Q: How does this antibody Fv sit on its target, a gammaproteobacterial cytidine deaminase?

Target: MTVEEQQLIDAAKNVRHNAHAPYSGYTVGAALIDHTGTLHTGCNVENAAFPEGTCAEANAIGSMVAAGGKRIVAIAAVGGTDDIEACTPCGGCRQSILEFADDDTRIILIGEGNQIDSYSIDELLPAAFRLK

Starting design: VH: QVQLVQSGAEVKKPGSSVKVSCKASGWTINQLSMHWVRQAPGQGLEWMGIIFFVTGKAYYNQRFKGRVTITADESTSTAYMELSSLRSEDTAVYYCARTRLIGSGFAYWGQGTLVTVSS VL: DIVMTQTPLSLSVTPGQPASISCRSSQSLRYTKGNSLLHWYLQKPGQSPQLLIYKGSKRASGVPDRFSGSGSGTDFTLKISRVEAEDVGVYYCMQTHDSTITFGQGTKLEIK

Folding the sequences together gives this model.
Amino acid sequence: MTVEEQQLIDAAKNVRHNAHAPYSGYTVGAALIDHTGTLHTGCNVENAAFPEGTCAEANAIGSMVAAGGKRIVAIAAVGGTDDIEACTPCGGCRQSILEFADDDTRIILIGEGNQIDSYSIDELLPAAFRLK
Amino acid sequence: QVQLVQSGAEVKKPGSSVKVSCKASGWTINQLSMHWVRQAPGQGLEWMGIIFFVTGKAYYNQRFKGRVTITADESTSTAYMELSSLRSEDTAVYYCARTRLIGSGFAYWGQGTLVTVSS
Amino acid sequence: DIVMTQTPLSLSVTPGQPASISCRSSQSLRYTKGNSLLHWYLQKPGQSPQLLIYKGSKRASGVPDRFSGSGSGTDFTLKISRVEAEDVGVYYCMQTHDSTITFGQGTKLEIK
């Protein structure tokens, strides 16, 4: 894990505190570095009309695109209730990452026992199937 | 046009502290990070740590844990490295360094700051 | 920490002849397809280090094409196809694969 990846995890943990999750209590923070080296963050925003809710990764990507970023170099996501829990992107968030990812893109997640796991986009797809 | 300019040489007594500055100039987009590297006379390079300007978060080589503090002032594009409880083996040239792009090595180096701890 | 081992620690080269410096890491430095987080520097006498090669094989801006980097995983080589007088100095490899960045011990290049 590079020092830049450690920064992403710490930034994701920090932004998670700003999440709007009154309905589930499950908060997620996301942080990414784009192709220019710029850091972007986002957190989940729930909605009483559930389909209108937005995930942390999509909101971080929205911030990237609004700032002119075009490609994700690395993205981290951290989620949980009171404590940080093992977390993988859902299908919608994974699709959002894929849109701006390439073979070199790193996805950094908290796994079992709070271990930091790093994936390529191809590994994340097979890993998601294998985790079930 | 871009450059990293460090503060001048210092002579210190054992047990004291030193604070070295590194100002980044000529960049059009204000800046992601700054590394610190030292080199004792006739010796190799040793990484000390990094600061990320946006978050103010620093990460350290564990060899210096408790003795090094790296800070930044984003408004002046200046990073600082403070080393405390100085010993004679801390006599070294201290460099700041910066990447061009993430993962591309240290493309930019300051001129170095000689810190001499009196023997 | 990842230990970086350079060989040789010094070498003396006749101008115009090739030179080769080896760097070995205690752990794989492979990051993405085709990239290893291994970088090479030259420190000329009295100067700050200068980046020569990044990500194993990519030449930094302004570096002559007589410098090349190769290798992957744990074994890396810096080659100078024809050594010139201006190439004198100490060469370092550096890894950024781990959150603690480490350098090799250096290789001093001299002209015979």
């Amino acid at each position: 894990m590079t020092v830049e990846e450690q920064q992403l995890i710490d930034a994701a943990k920090n932004v998670r505190h700003n999440a709007h999750a009154p309905y589930s209590g499950y908060t997620v923070g996301a942080a990414l570095i784009d192709h220019t080296g710029t850091l972007h963050t986002g957190c989940n925003v729930e909605n009483a009309a559930f389909p209108e809710g937005t995930c942390a990764e999509a909101n971080a990507i929205g911030s990237m695109v609004a700032a002119g970023g075009k490609r994700i170099v690395a993205i981290a996501a951290v989620g949980g209730t009171d404590d940080i829990e093992a977390c993988t992107p859902c299908g919608g968030c994974r699709q959002s990452i894929l849109e701006f990812a390439d073979d070199d893109t790193r996805i950094i997640l908290i796994g079992e026992g709070n271990q930091i796991d790093s994936y390529s986009i191809d590994e994340l797809l097979p890993a998601a199937f294998r985790l079930k | 046009q871009v450059q990293l300019v460090q503060s001048g040489a210092e002579v210190k007594k054992p047990g004291s502290s030193v604070k070295v500055s590194c100002k980044a100039s000529g960049w059009t987009i204000n800046q992601l990070s700054m590394h610190w590297v030292r080199q004792a006379p006739g010796q190799g390079l040793e990484w000390m740590g990094i600061i990320f300007f946006v978050t103010g978060k620093a990460y350290y080589n564990q060899r210096f844990k408790g003795r090094v503090t790296i800070t930044a002032d984003e408004s002046t594009s200046t990073a600082y490295m403070e080393l405390s409880s100085l010993r004679s083996e801390d006599t070294a040239v201290y460099y700041c360094a910066r990447t061009r792009l993430i993962g591309s090595g240290f493309a930019y180096w300051g001129q170095g700051t000689l810190v001499t701890v009196s023997s | 920490d990842i230990v970086m081992t350079q060989t040789p620690l010094s070498l003396s080269v006749t101008p115009g002849q090739p030179a080769s410096i080896s760097c070995r890491s205690s752990q794989s430095l492979r990051y993405t397809k085709g990239n290893s987080l291994l970088h090479w520097y030259l420190q000329k006498p009295g100067q700050s280090p200068q980046l020569l090669i990044y990500k194993g094989s990519k030449r930094a801006s302004g570096v002559p094409d007589r410098f090349s980097g190769s290798g992957s995983g744990t074994d890396f080589t810096l080659k100078i196809s024809r050594v010139e007088a201006e190439d004198v100095g100490v060469y370092y490899c550096m890894q950024t694969h781990d959150s603690t960045i480490t350098f090799g011990q250096g290789t001093k290049l001299e002209i015979k």

A: All structures and outcomes here are computed predictions rather than laboratory measurements. H: and L: mark the binder's heavy and light chains, each numbered sequentially; unprefixed residues are the target's.

H:I50, H:F52 and H:Y59 lie against the target's N-terminal helix, where H:Y59 hydrogen-bonds to D10. H:I102 rests on E4 and I33. L:Y31 hydrogen-bonds to E5, L:T32 to D104, and L:S99 to M1, backbone to backbone.

Q: Would I to N at position H:102, in CDR-H3, leave this antibody worse at binding the target, or better?

A: Far worse, by prediction. Isoleucine covers E4 and I33, while the mutant cannot be placed reliably. A polar amide probably suits this partly hydrophobic patch poorly. The start remains the incumbent.

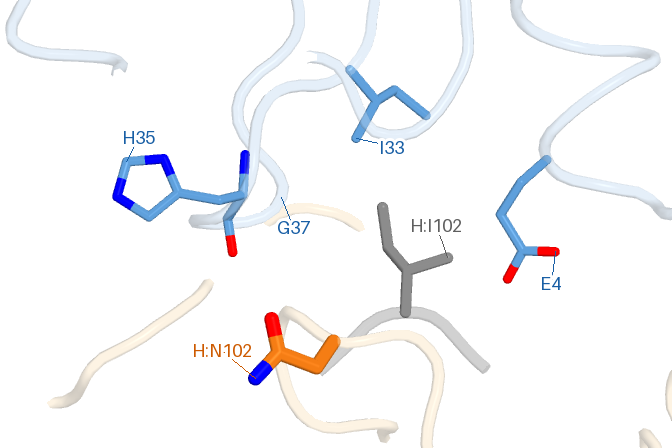
I to N at position H:102, overlaid on the earlier pose, with the old side chain gray, the new orange, and target E4, I33, H35 and G37 blue. Only one of the repeated predictions is pictured each time, with dashes for its possible hydrogen bonds; some don't hold up in repeat predictions, and the text doesn't count them.

Q: How does predicted affinity change with F to N at position H:52, in CDR-H2?

A: Predicted affinity rises sharply, making this the incumbent. Phenylalanine lies against V3, E4 and Q7; asparagine hydrogen-bonds to Q7's side chain and backbone. The pose shifts, bringing H:L32 onto Q7, L8 and I33, while L:T32 leaves D104. The smaller, polar residue may allow closer seating.

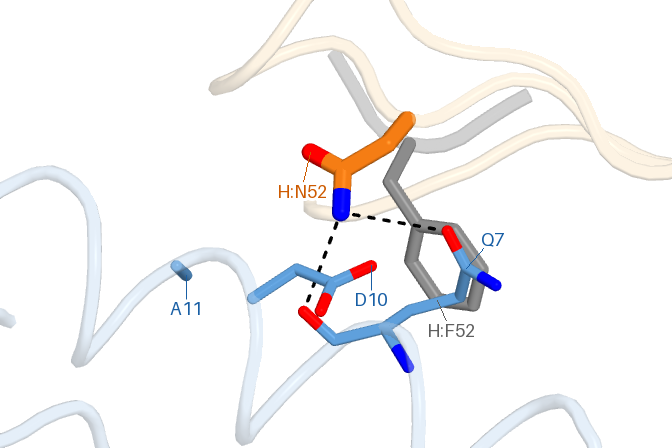
F to N at position H:52 near Q7, D10 and A11, with the old binder overlaid on the new pose.

Q: Rank N to Y at position H:30, plus Y to S at position L:31, against the incumbent.

A: The incumbent is predicted to bind more strongly. In CDR-H1, either residue keeps the backbone hydrogen bond with L39. In CDR-L1, serine loses tyrosine's hold on E5 and R106. That looks like the cause, though neither substitution is isolated.

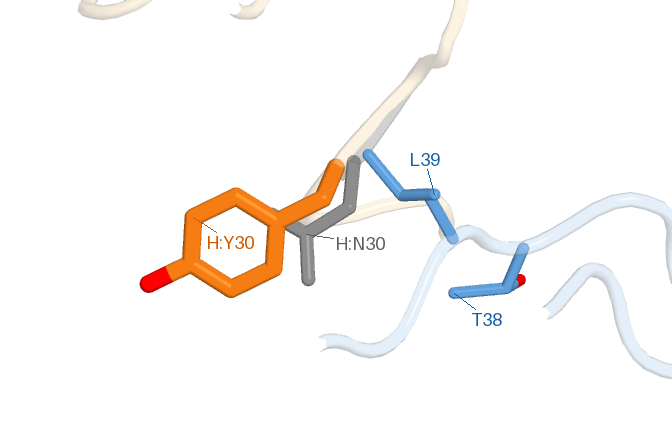
N to Y at position H:30, beside T38 and L39.

Q: Is L to F at position H:32, in CDR-H1, likely to reinforce the interaction?

A: No, predicted binding is about the same, so leucine stays. Both residues touch Q7, L8, I33 and L39, suggesting that this largely hydrophobic patch accepts either shape.

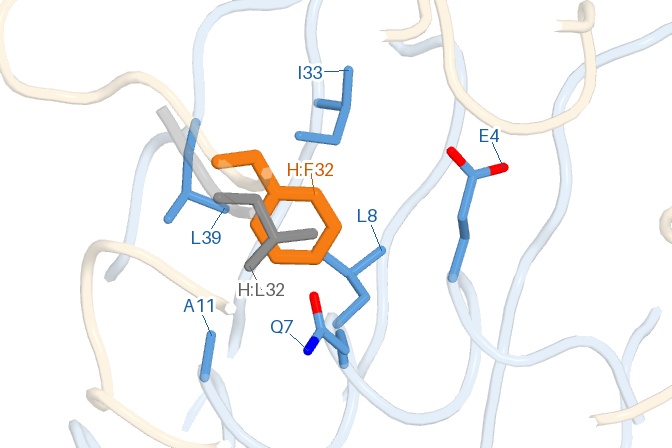
L to F at position H:32, among Q7, L8, I33 and L39.

Q: Would T to Y at position H:99, in CDR-H3, help or hurt?

A: It is predicted to hurt greatly. Threonine sits against E4 and hydrogen-bonds to it; the mutant has no dependable pose. The ring may simply be too large.

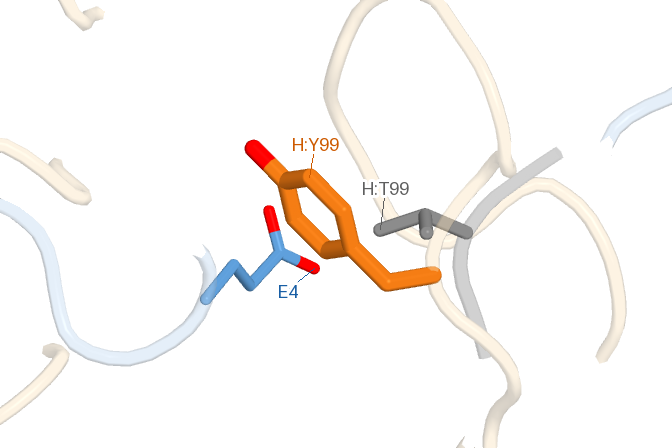
T to Y at position H:99 near E4, overlaid on the earlier pose.

Q: Describe the effect of S to G at position L:99, in CDR-L3.

A: Predicted affinity holds steady, and serine stays. Either residue only grazes M1 and V3, so the side chain probably contributes little.

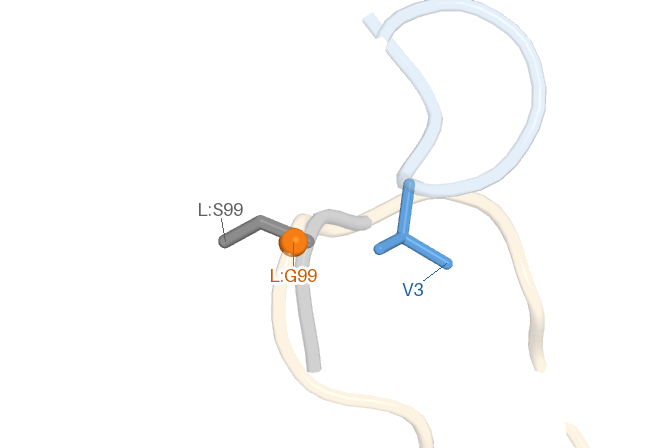
S to G at position L:99, near V3.

Q: Which is stronger, the incumbent or T to R at position H:99?

A: The incumbent, by a wide predicted margin. Threonine's bond to E4 gives way to an uncertain pose, although arginine could in principle pair with glutamate. As with tyrosine, bulk is the likely problem.

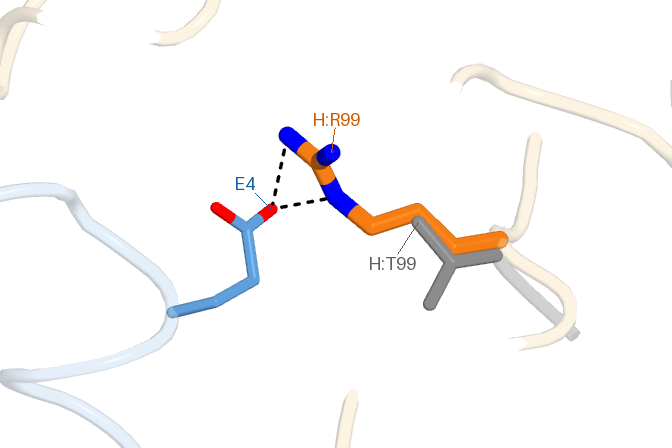
T to R at position H:99, near E4.

Q: Are I to L at position H:102 and G to R at position L:34 likely to strengthen the interaction together?

A: Yes, predicted binding improves, and both are carried forward. Leucine keeps E4 and L8 while trading I33 for A74. In CDR-L1, where glycine has no lasting contact, arginine forms salt bridges with D103 and D104. Charge pairing is a plausible explanation, but the two effects cannot be separated.

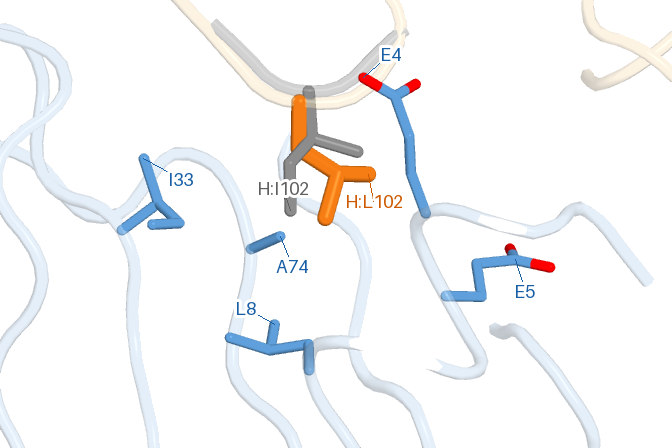
I to L at position H:102, among E4, L8, I33 and A74.

Q: Would R to S at position H:98, in CDR-H3, tighten or loosen the antibody's hold on the target?

A: Neither, the predictions suggest, so arginine stays. It only brushes G37, and serine makes no consistent contact, which fits a peripheral position.

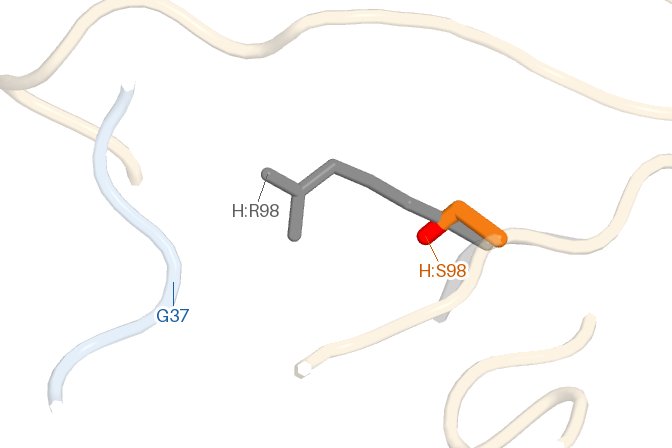
R to S at position H:98, near G37.

Q: What happens to predicted affinity with T to H at position L:96, in CDR-L3?

A: Predicted affinity falls steeply. Threonine scarcely reaches T2. Histidine hydrogen-bonds to E4, but H:T99 loses its own bond there, so the new contact may displace a more valuable one.

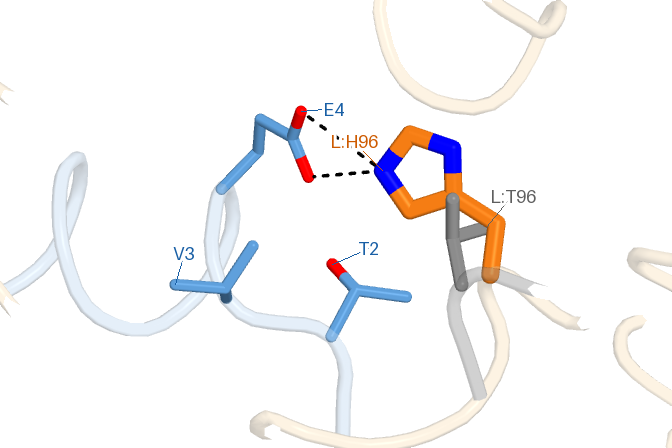
T to H at position L:96, beside T2, V3 and E4.

Q: Rank Y to W at position H:59, in CDR-H2, against the incumbent.

A: The incumbent is modelled as far stronger. Tyrosine lies against V3 and Q6 and hydrogen-bonds to D10. Tryptophan, larger and lacking the hydroxyl, holds no stable contact. The bonds from H:N52 to Q7's backbone and H:T99 to E4 also disappear, suggesting wider disruption.

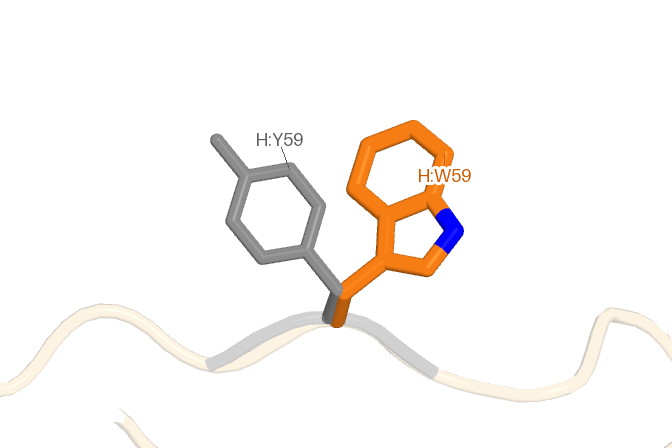
Y to W at position H:59, with the old binder overlaid on the new pose and no target residue close enough to draw.

Q: Is I to S at position H:29, in CDR-H1, likely to reinforce binding?

A: Yes, it is predicted to, and this mutant becomes the incumbent. Serine keeps isoleucine's contact with T38 and adds a hydrogen bond, plausibly a better match for that polar loop residue. Elsewhere, L:D98 gains a backbone bond with V3, while H:N52 loses some contact with Q7.

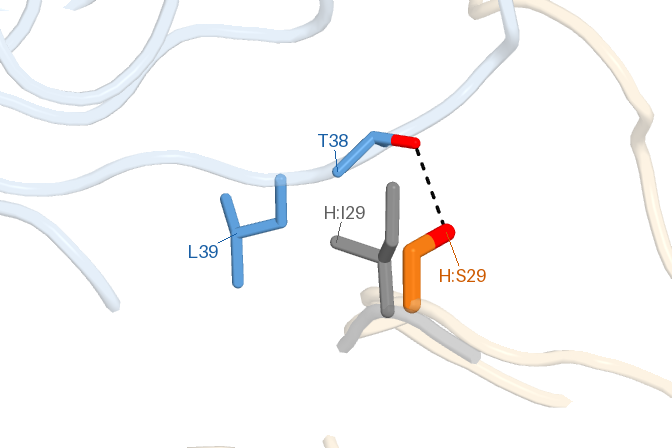
I to S at position H:29, beside T38 and L39.

Q: Would L to H at position H:32 give a weaker binder or a stronger one?

A: A much weaker one, as computed. Of leucine's contacts with Q7, L8, I33 and L39, histidine keeps only I33, and H:N30 loses its backbone bond with L39. Since phenylalanine is tolerated, polarity is a likelier cause than size.

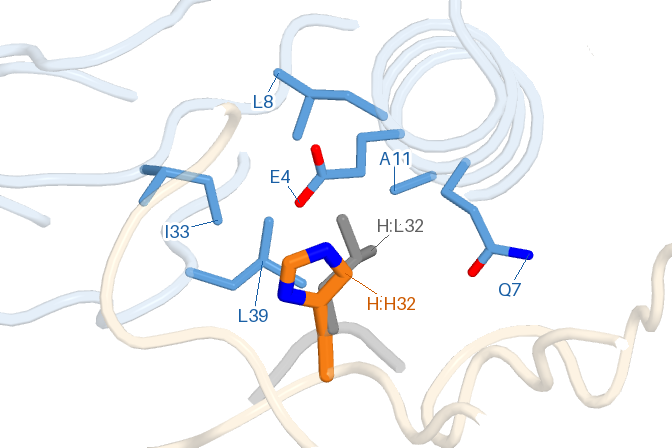
L to H at position H:32, among Q7, L8, I33 and L39.

Q: Describe the effect of G to N at position H:103, in CDR-H3.

A: Predicted affinity is about unchanged, so glycine stays. Asparagine keeps the backbone hydrogen bond to E4 and adds a bond to T2, while H:L102 leaves L8. The contacts don't clearly explain the tie.

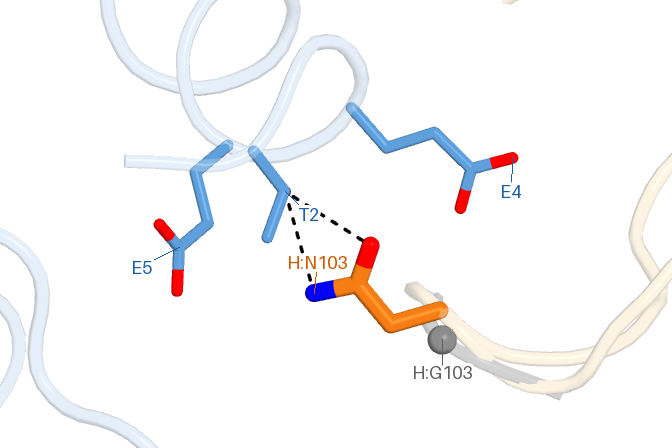
G to N at position H:103, near T2, E4 and E5.

Q: How does I to T at position H:50, with K to A at position H:57, both in CDR-H2, rank against the incumbent?

A: The incumbent is expected to bind more strongly. Threonine hydrogen-bonds to Q7, which isoleucine only rests against, and alanine loses lysine's faint contact with Q7 and D10. Bonds from H:N52 to Q7 and H:T99 to E4 disappear, perhaps outweighing the gain. Neither substitution can be blamed alone.

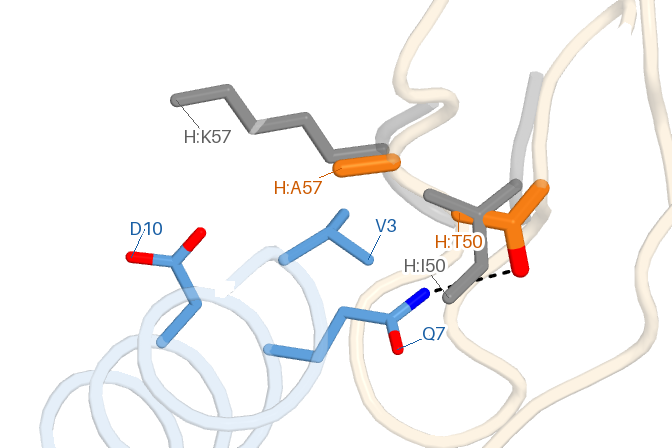
I to T at position H:50 and K to A at position H:57, near V3, Q7 and D10.

Q: Which design ranks highest overall?

A: The one carrying H:S29, H:N52, H:L102 and L:R34, with a confidently modelled interface and far better predicted binding than the start: VH: QVQLVQSGAEVKKPGSSVKVSCKASGWTSNQLSMHWVRQAPGQGLEWMGIINFVTGKAYYNQRFKGRVTITADESTSTAYMELSSLRSEDTAVYYCARTRLLGSGFAYWGQGTLVTVSS VL: DIVMTQTPLSLSVTPGQPASISCRSSQSLRYTKRNSLLHWYLQKPGQSPQLLIYKGSKRASGVPDRFSGSGSGTDFTLKISRVEAEDVGVYYCMQTHDSTITFGQGTKLEIK

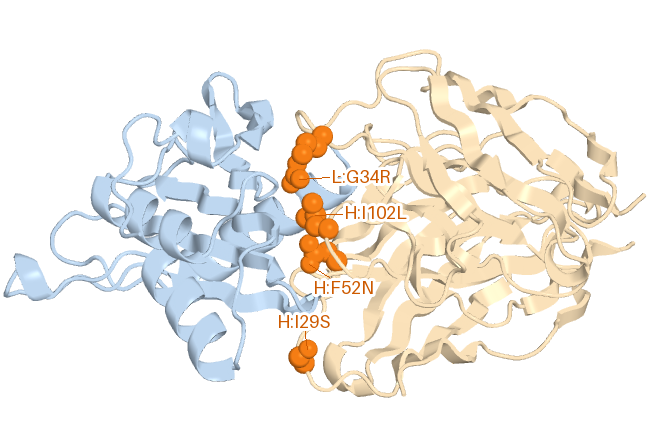
The final complex, with the target pale blue, the binder pale orange, and side chains that differ from the start as orange spheres.

Q: What does this target want from a binder?

A: Along the N-terminal helix, the predictions favor well-fitted hydrogen-bonding residues: H:N52 for Q7, a compact H:T99 for E4, and H:Y59 for D10. Around L8 and I33 they favor hydrophobic ones: leucine or phenylalanine at H:32, and leucine or isoleucine at H:102. A small hydroxyl side chain at H:29 suits T38. They also appear to favor L:Y31 against E5 and R106, and a positive L:R34 beside D104, though both rest on paired substitutions.

They disfavor bulk at H:99, phenylalanine at H:52, tryptophan at H:59, histidine at L:96, and polar residues at H:32 or H:102. An added hydrogen bond is no assurance of better predicted binding, especially when H:T99 loses its bond to E4.